Client: A histidine sits amid the acidic and hydrophobic residues of this site on a DUF7674 family protein from Vibrio vulnificus.

The target sequence is MKRSISSASFILQLIEVVPELRVVYDEHIADYDELLEHVFMADVTRFAECLFAQKSHSDTLSRLIMFIDKAYSSDDEELKELISVSFLENISKKDNTYLEFISLLSPELKLELSKYD

My starting binder, a 75-residue minibinder, is DSEEEKREIEKRVSRLIQGFAKLNGRPLPRALKRFVRLALKEENVEIVIEMIEELEEAEGEELEELLEKYIEELQ

How do they meet?

Consultant: That histidine is the target's H38. Binder helix 1 lies across it and neighboring V39, while helix 2 meets the target's stretch from D31 to L36. Every structure and outcome here is computed by a predictive model, with nothing measured in a lab.

Client: What about E to R at position 4 and K to R at position 6, both in helix 1?

Consultant: The calculation favors this candidate, making it the incumbent, the design to beat. Position 4 has no lasting target contact either way, and R6 keeps the salt bridge K6 makes with target E34. The contacts don't explain the gain.

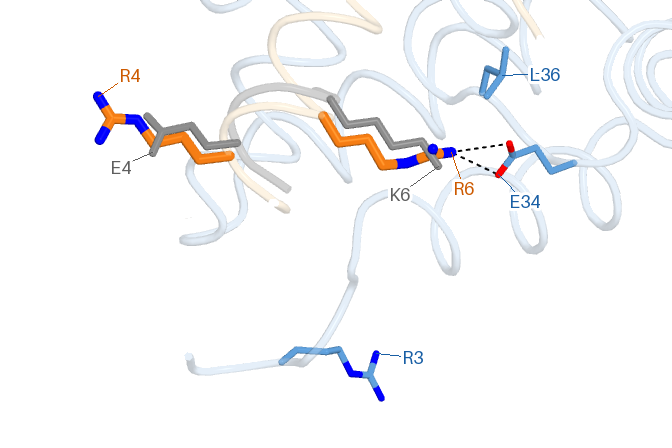
K to R at position 6 and E to R at position 4 near target E34 and L36, with old side chains gray, new ones orange and target residues blue. Throughout, dashed lines are the polar contacts of just the one model drawn; some don't hold up in repeat predictions, and the text doesn't count them.

Client: And S to T at position 14 with I to V at position 17, along the same helix?

Consultant: Expect a much weaker binder. T14 still rests against target H38 and V39, but its hydrogen bond moves from the H38 backbone to that of V39, and binder E10 loses its H38 backbone bond too. The shorter V17 no longer reaches V39. Either mutation could be responsible.

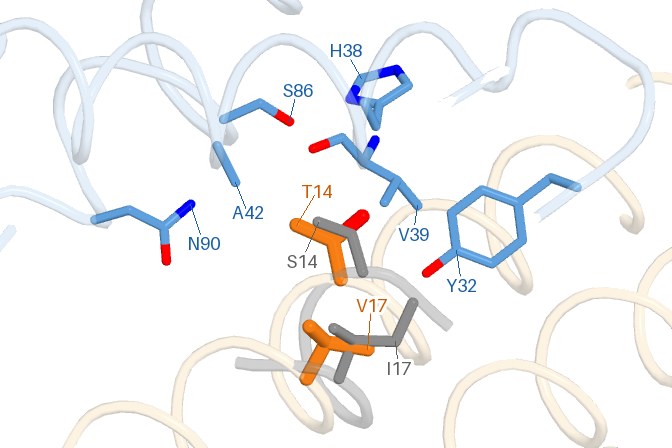
S to T at position 14 and I to V at position 17, with target H38 and V39.

Client: Suppose we take K to I at position 11 in helix 1 and R to K at position 37 in helix 2.

Consultant: The pair is predicted to be helpful, and both join the incumbent. I11 keeps the packing against target H38 and V85, a surface that plausibly suits a hydrophobic side chain. Lysine's salt bridge to target E81 goes, but binder R7 takes it over. K37 stays on target Y32, exchanging a hydrogen bond to the D31 backbone for a salt bridge with D33. The credit can't be divided.

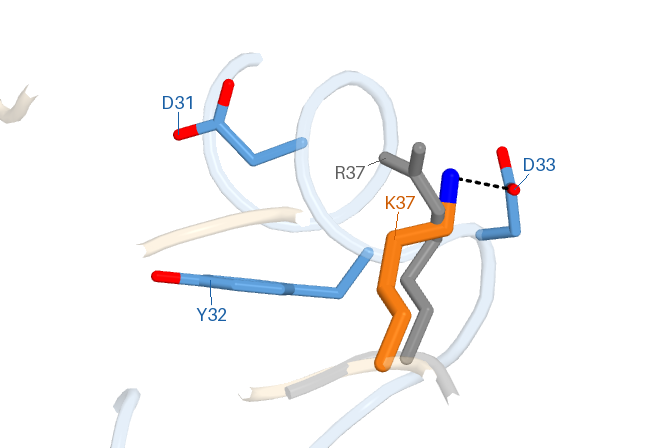
R to K at position 37, with target D31, Y32 and D33.

Client: How about P to E at position 29 in the loop, plus I to F at position 49 in helix 3?

Consultant: That candidate is disfavored by the calculation. Neither position steadily touches the target, before or after, so any cause may lie in the binder's own shape.

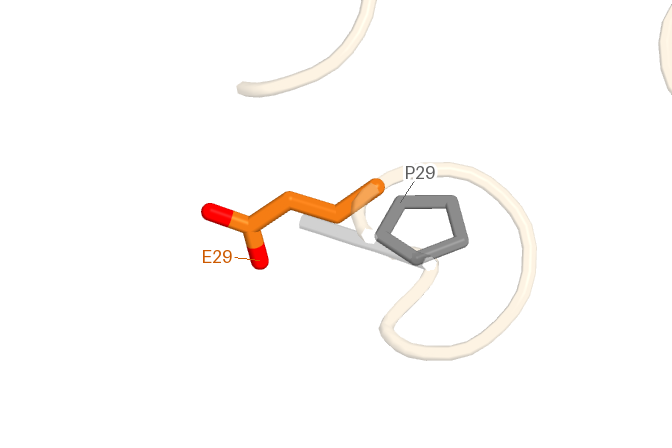
P to E at position 29, with no target residue near enough to draw.

Client: What of Q to Y at position 18 in helix 1 and K to R at position 33 in helix 2?

Consultant: By the model, it is less likely to bind. Q18 lies against target A42 and hydrogen-bonds to D43 and R46. Tyrosine spreads over A42, T45, R46 and N90, bonding instead to E49 and the N90 backbone. Binder S14 loses its bond to the H38 backbone, and R33 keeps the salt bridge to target D31 but leaves Y32. A wider footprint need not be a better one.

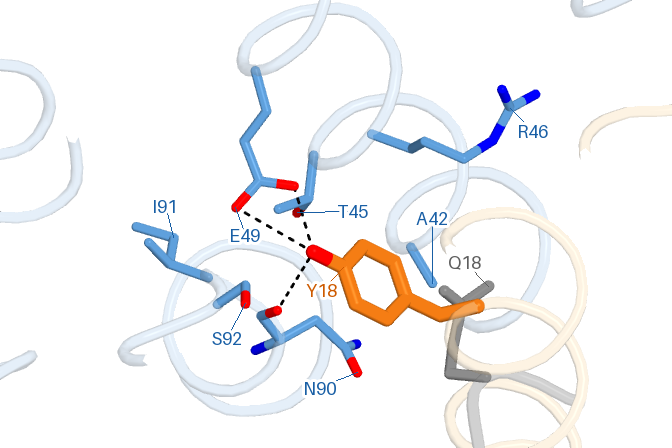
Q to Y at position 18, with target A42, T45, R46, E49 and N90.

Client: And Q to N at position 18 alone?

Consultant: The calculation disfavors it. Asparagine has the same amide on a shorter chain, and it turns to target N90, abandoning A42, D43 and R46. Binder S14 again loses its H38 bond. I infer that glutamine's reach matters as well as its polarity.

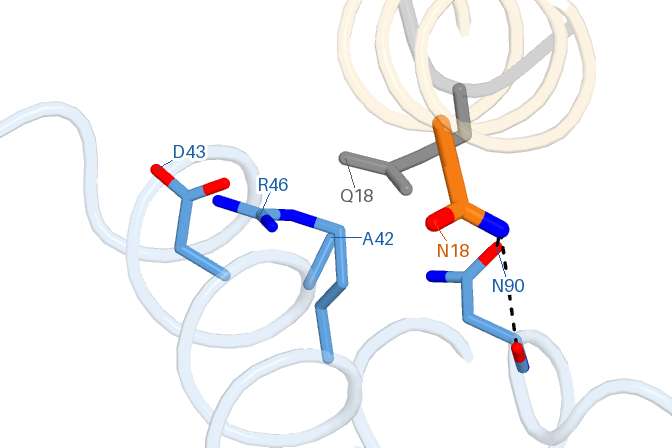
Q to N at position 18, with target A42, D43, R46 and N90.

Client: What happens with E to S at position 3 and I to N at position 11, in helix 1?

Consultant: They are predicted to be very harmful. Position 3 makes no steady contact in either form. Polar N11 only grazes target H38, V85 and S86, whereas isoleucine sits against the first two, and binder R7 loses its bridge to E81. Lost hydrophobic packing is the likelier cause, though it isn't isolated.

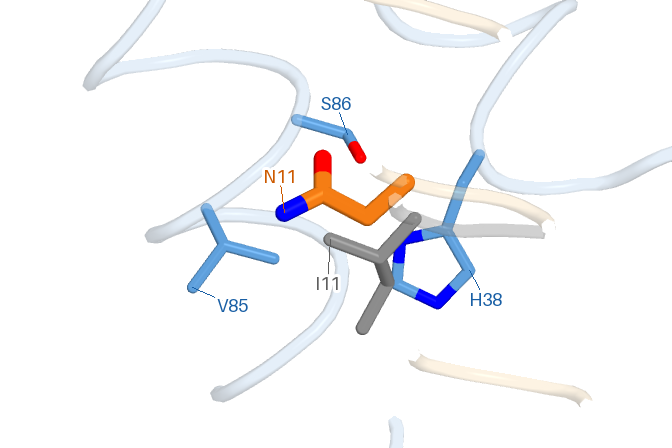
I to N at position 11, with target H38, V85 and S86.

Client: Consider K to Y at position 22 in helix 1, with K to R at position 33.

Consultant: This is expected to be a weaker binder. Tyrosine replaces a like-charge encounter with target K94 by packing against it, and R33 preserves lysine's contacts with target D31 and Y32. That looks benign, so the contacts leave the drop unexplained.

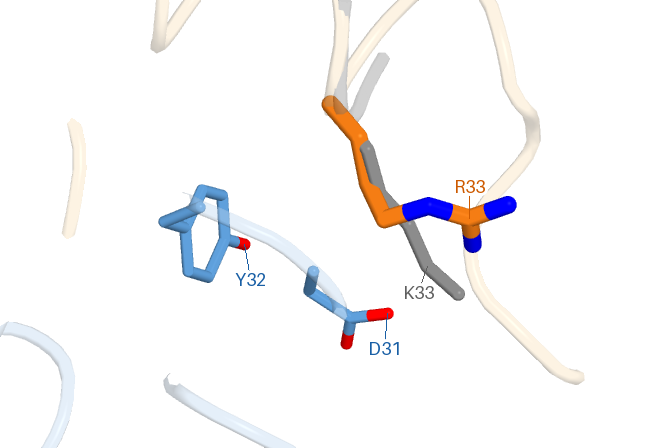
K to R at position 33, with target D31 and Y32.

Client: What about L to I at position 40, in helix 2?

Consultant: It makes binding more likely, by the model, and is carried into the incumbent. Both side chains lean on target L36. With the same size and partner, isoleucine may simply fit that leucine better through its different branching.

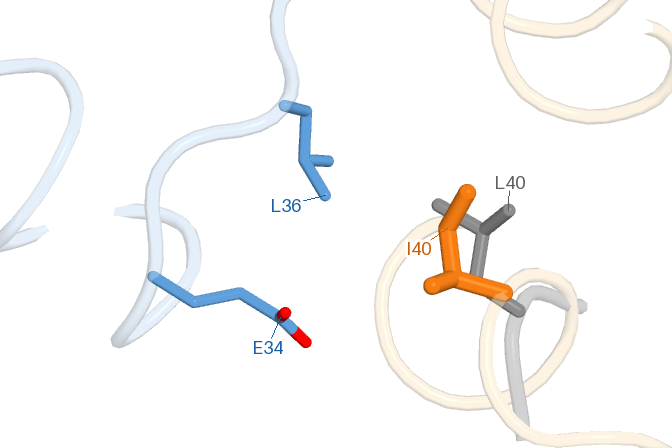
L to I at position 40, with target E34 and L36.

Client: And E to V at position 10 in helix 1, with K to M at position 37?

Consultant: The prediction calls them harmful. V10 still touches target L36 and H38 and removes a like charge beside E37, but cannot make glutamate's hydrogen bonds to the E37 and H38 backbone. M37 lies against target Y32 and D33 without the salt bridge. Either polar loss might contribute.

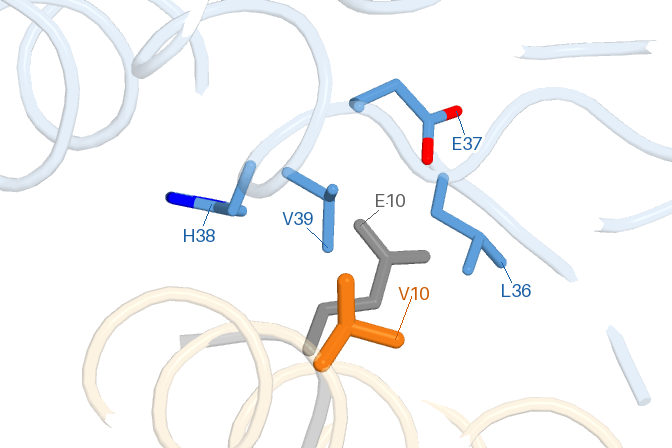
E to V at position 10, with target L36, E37, H38 and V39.

Client: How do R to W at position 15 in helix 1 and V to T at position 36 in helix 2 fare?

Consultant: The calculation strongly disfavors them. Tryptophan gives up the salt bridge with target E89, instead resting on it and bonding to the V85 backbone. T36 stays on target Y32 but brings a hydroxyl to a hydrophobic contact. Binder S14 also loses its H38 bond, so there are several suspects.

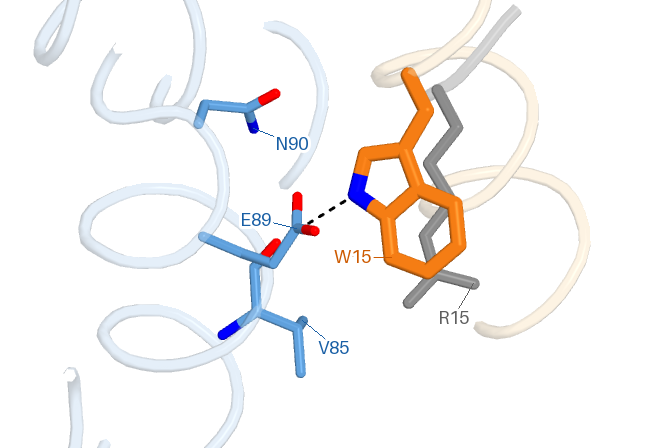
R to W at position 15, with target V85, E89 and N90.

Client: What about R to I at position 6 and Q to I at position 18?

Consultant: A far weaker binder is expected. I6 loses the salt bridge to target E34 and finds no replacement. I18 retains target A42 but has no polar group for D43 or R46, and binder S14's H38 bond goes too. Hydrophobic side chains seem poorly matched to these charged partners.

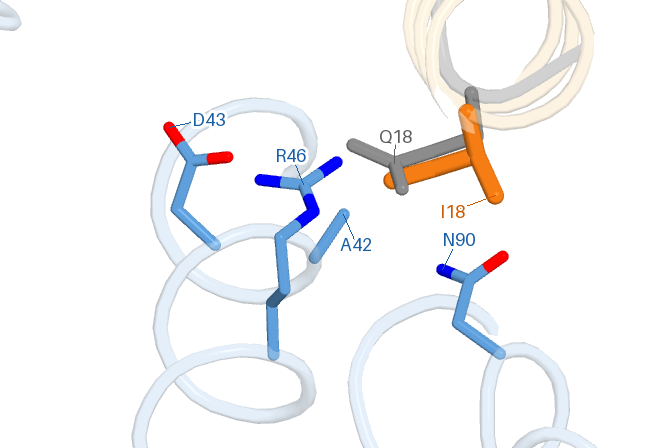
Q to I at position 18, with target A42, D43, R46 and N90.

Client: And R to Y at position 15 with K to Y at position 33?

Consultant: The model makes this candidate much less likely to bind. Y15 touches target V85 and hydrogen-bonds to E89, while Y33 keeps the packing on D31 and Y32. The salt bridges to E89 and D31 both vanish, suggesting that neutral rings are poor substitutes for positive charge here.

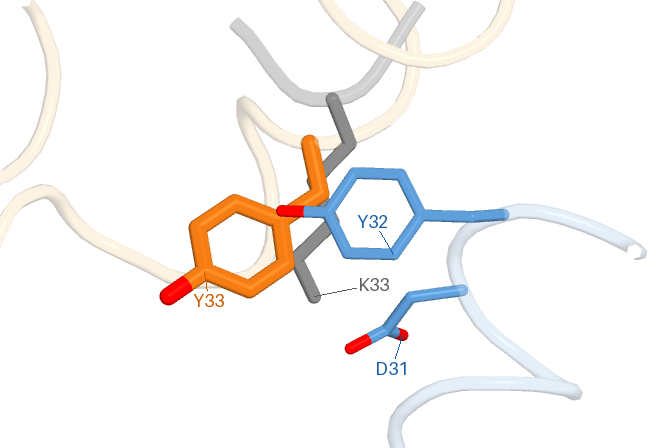
K to Y at position 33, with target D31 and Y32.

Client: Take E to D at position 10 and R to I at position 15.

Consultant: Together they are predicted to do great harm. D10 keeps glutamate's contacts and adds a bond to the target's V39 backbone, while I15 loses E89 and has no steady partner. That points toward position 15, although aspartate isn't cleared.

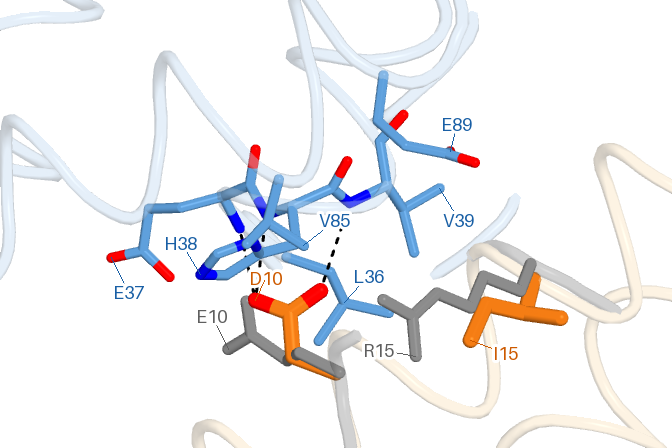
E to D at position 10 and R to I at position 15, with target H38, V39 and E89.

Client: What about K to Q at position 33 and K to Y at position 37?

Consultant: These are disfavored by the calculation. The salt bridges from these positions to target D31 and D33 disappear. Q33 only brushes target Y32, while Y37 lies on Y32 and L36 and bonds to E34. Binder R30 picks up D31, but binder I17 and V36 lose their packing, suggesting a shifted fit.

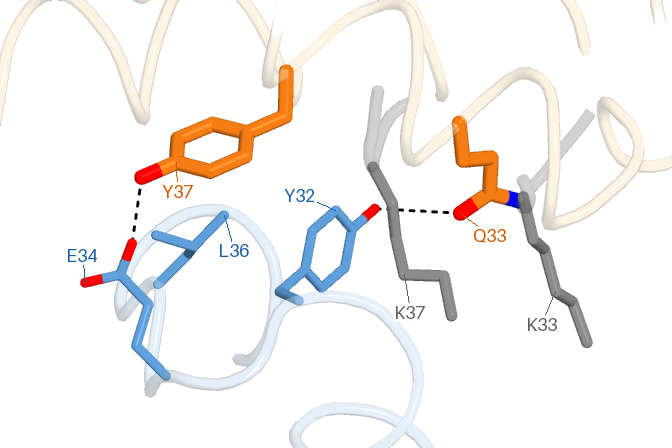
K to Y at position 37 and K to Q at position 33 near target Y32, E34 and L36, with the old binder overlaid on the new pose.

Client: And E to L at position 10 with K to R at position 37?

Consultant: They are predicted to be harmless but no help, so the incumbent stays. L10 keeps the packing on target L36 and H38 without the backbone bonds. R37 stays on Y32, swapping the D33 bridge for a D31 backbone bond. Binder R6 gains a bridge to target E37 and a bond to the L35 backbone, perhaps compensating. Glutamate at position 10 thus appears replaceable in this company.

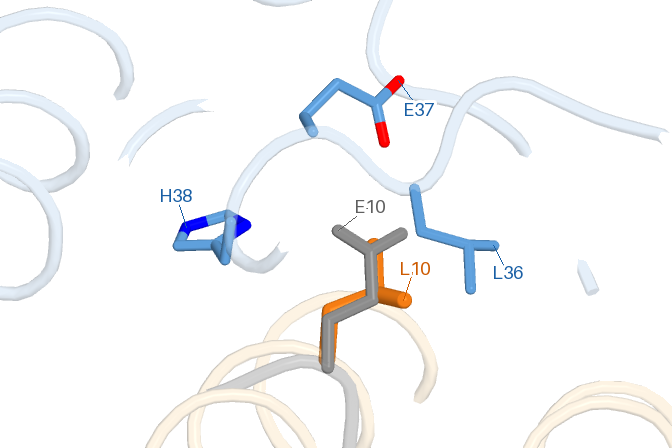
E to L at position 10, with target L36, E37 and H38.

Client: What does I to A at position 17 do?

Consultant: It gives a much weaker expected binder. Alanine cannot reach target V39, binder Q18 loses its bonds to D43 and R46, and binder R26 comes up against the like-charged R46. Since valine also loses V39, isoleucine's bulk probably helps seat helix 1.

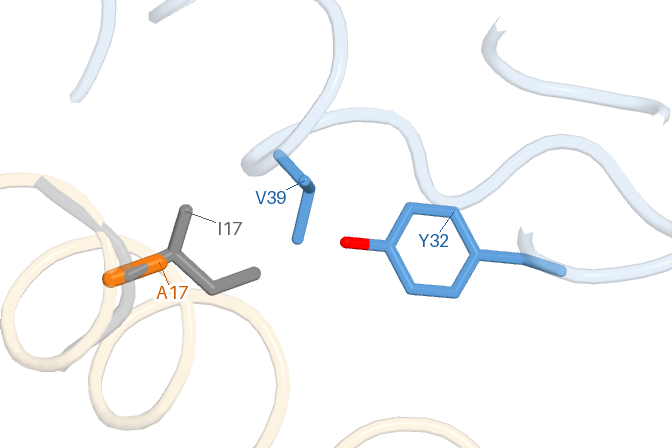
I to A at position 17, with target Y32 and V39.

Client: And L to F at position 28, in the loop?

Consultant: It is heavily disfavored by the calculation. Leucine only skims target Y32, phenylalanine makes no steady contact, and binder Q18 loses its D43 bond. Those small changes hardly explain it; the ring may disturb the binder's own packing.

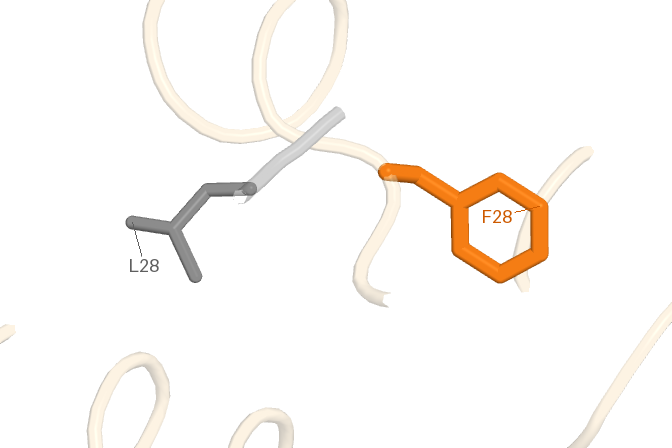
L to F at position 28, with the old binder overlaid on the new pose and no target residue within drawing range.

Client: Which design comes out best overall?

Consultant: The incumbent carrying R4, R6, I11, K37 and I40. It is expected to be a far stronger binder than the start, with a confidently predicted interface.

Its sequence is DSERERREIEIRVSRLIQGFAKLNGRPLPRALKRFVKLAIKEENVEIVIEMIEELEEAEGEELEELLEKYIEELQ

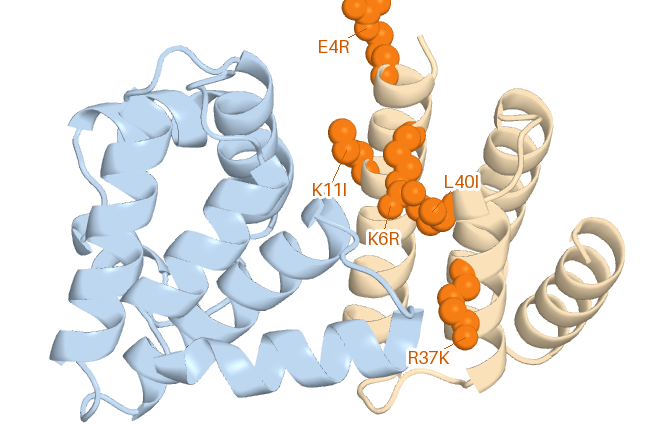
The final complex, with the target pale blue, the binder pale orange and side chains that differ from the start as orange spheres.

Client: So what does this target want?

Consultant: The predictions favor a hydrophobic center: binder I11 on target H38 and V85, I17 on V39, V36 on Y32 and I40 on L36. They favor small S14 bonding to the H38 backbone, Q18 reaching D43 and R46, and glutamate or possibly leucine at position 10 against L36 and H38.

Around that center, they favor positive charges facing the target's acids: R6 to E34, R7 to E78 and E81, R15 to E89, K33 to D31 and K37 to D33. Many of these preferences rest on paired mutations and remain tentative. The predictions argue against shrinking I17, replacing Q18, putting asparagine at position 11, neutralizing those charges or placing phenylalanine at loop position 28.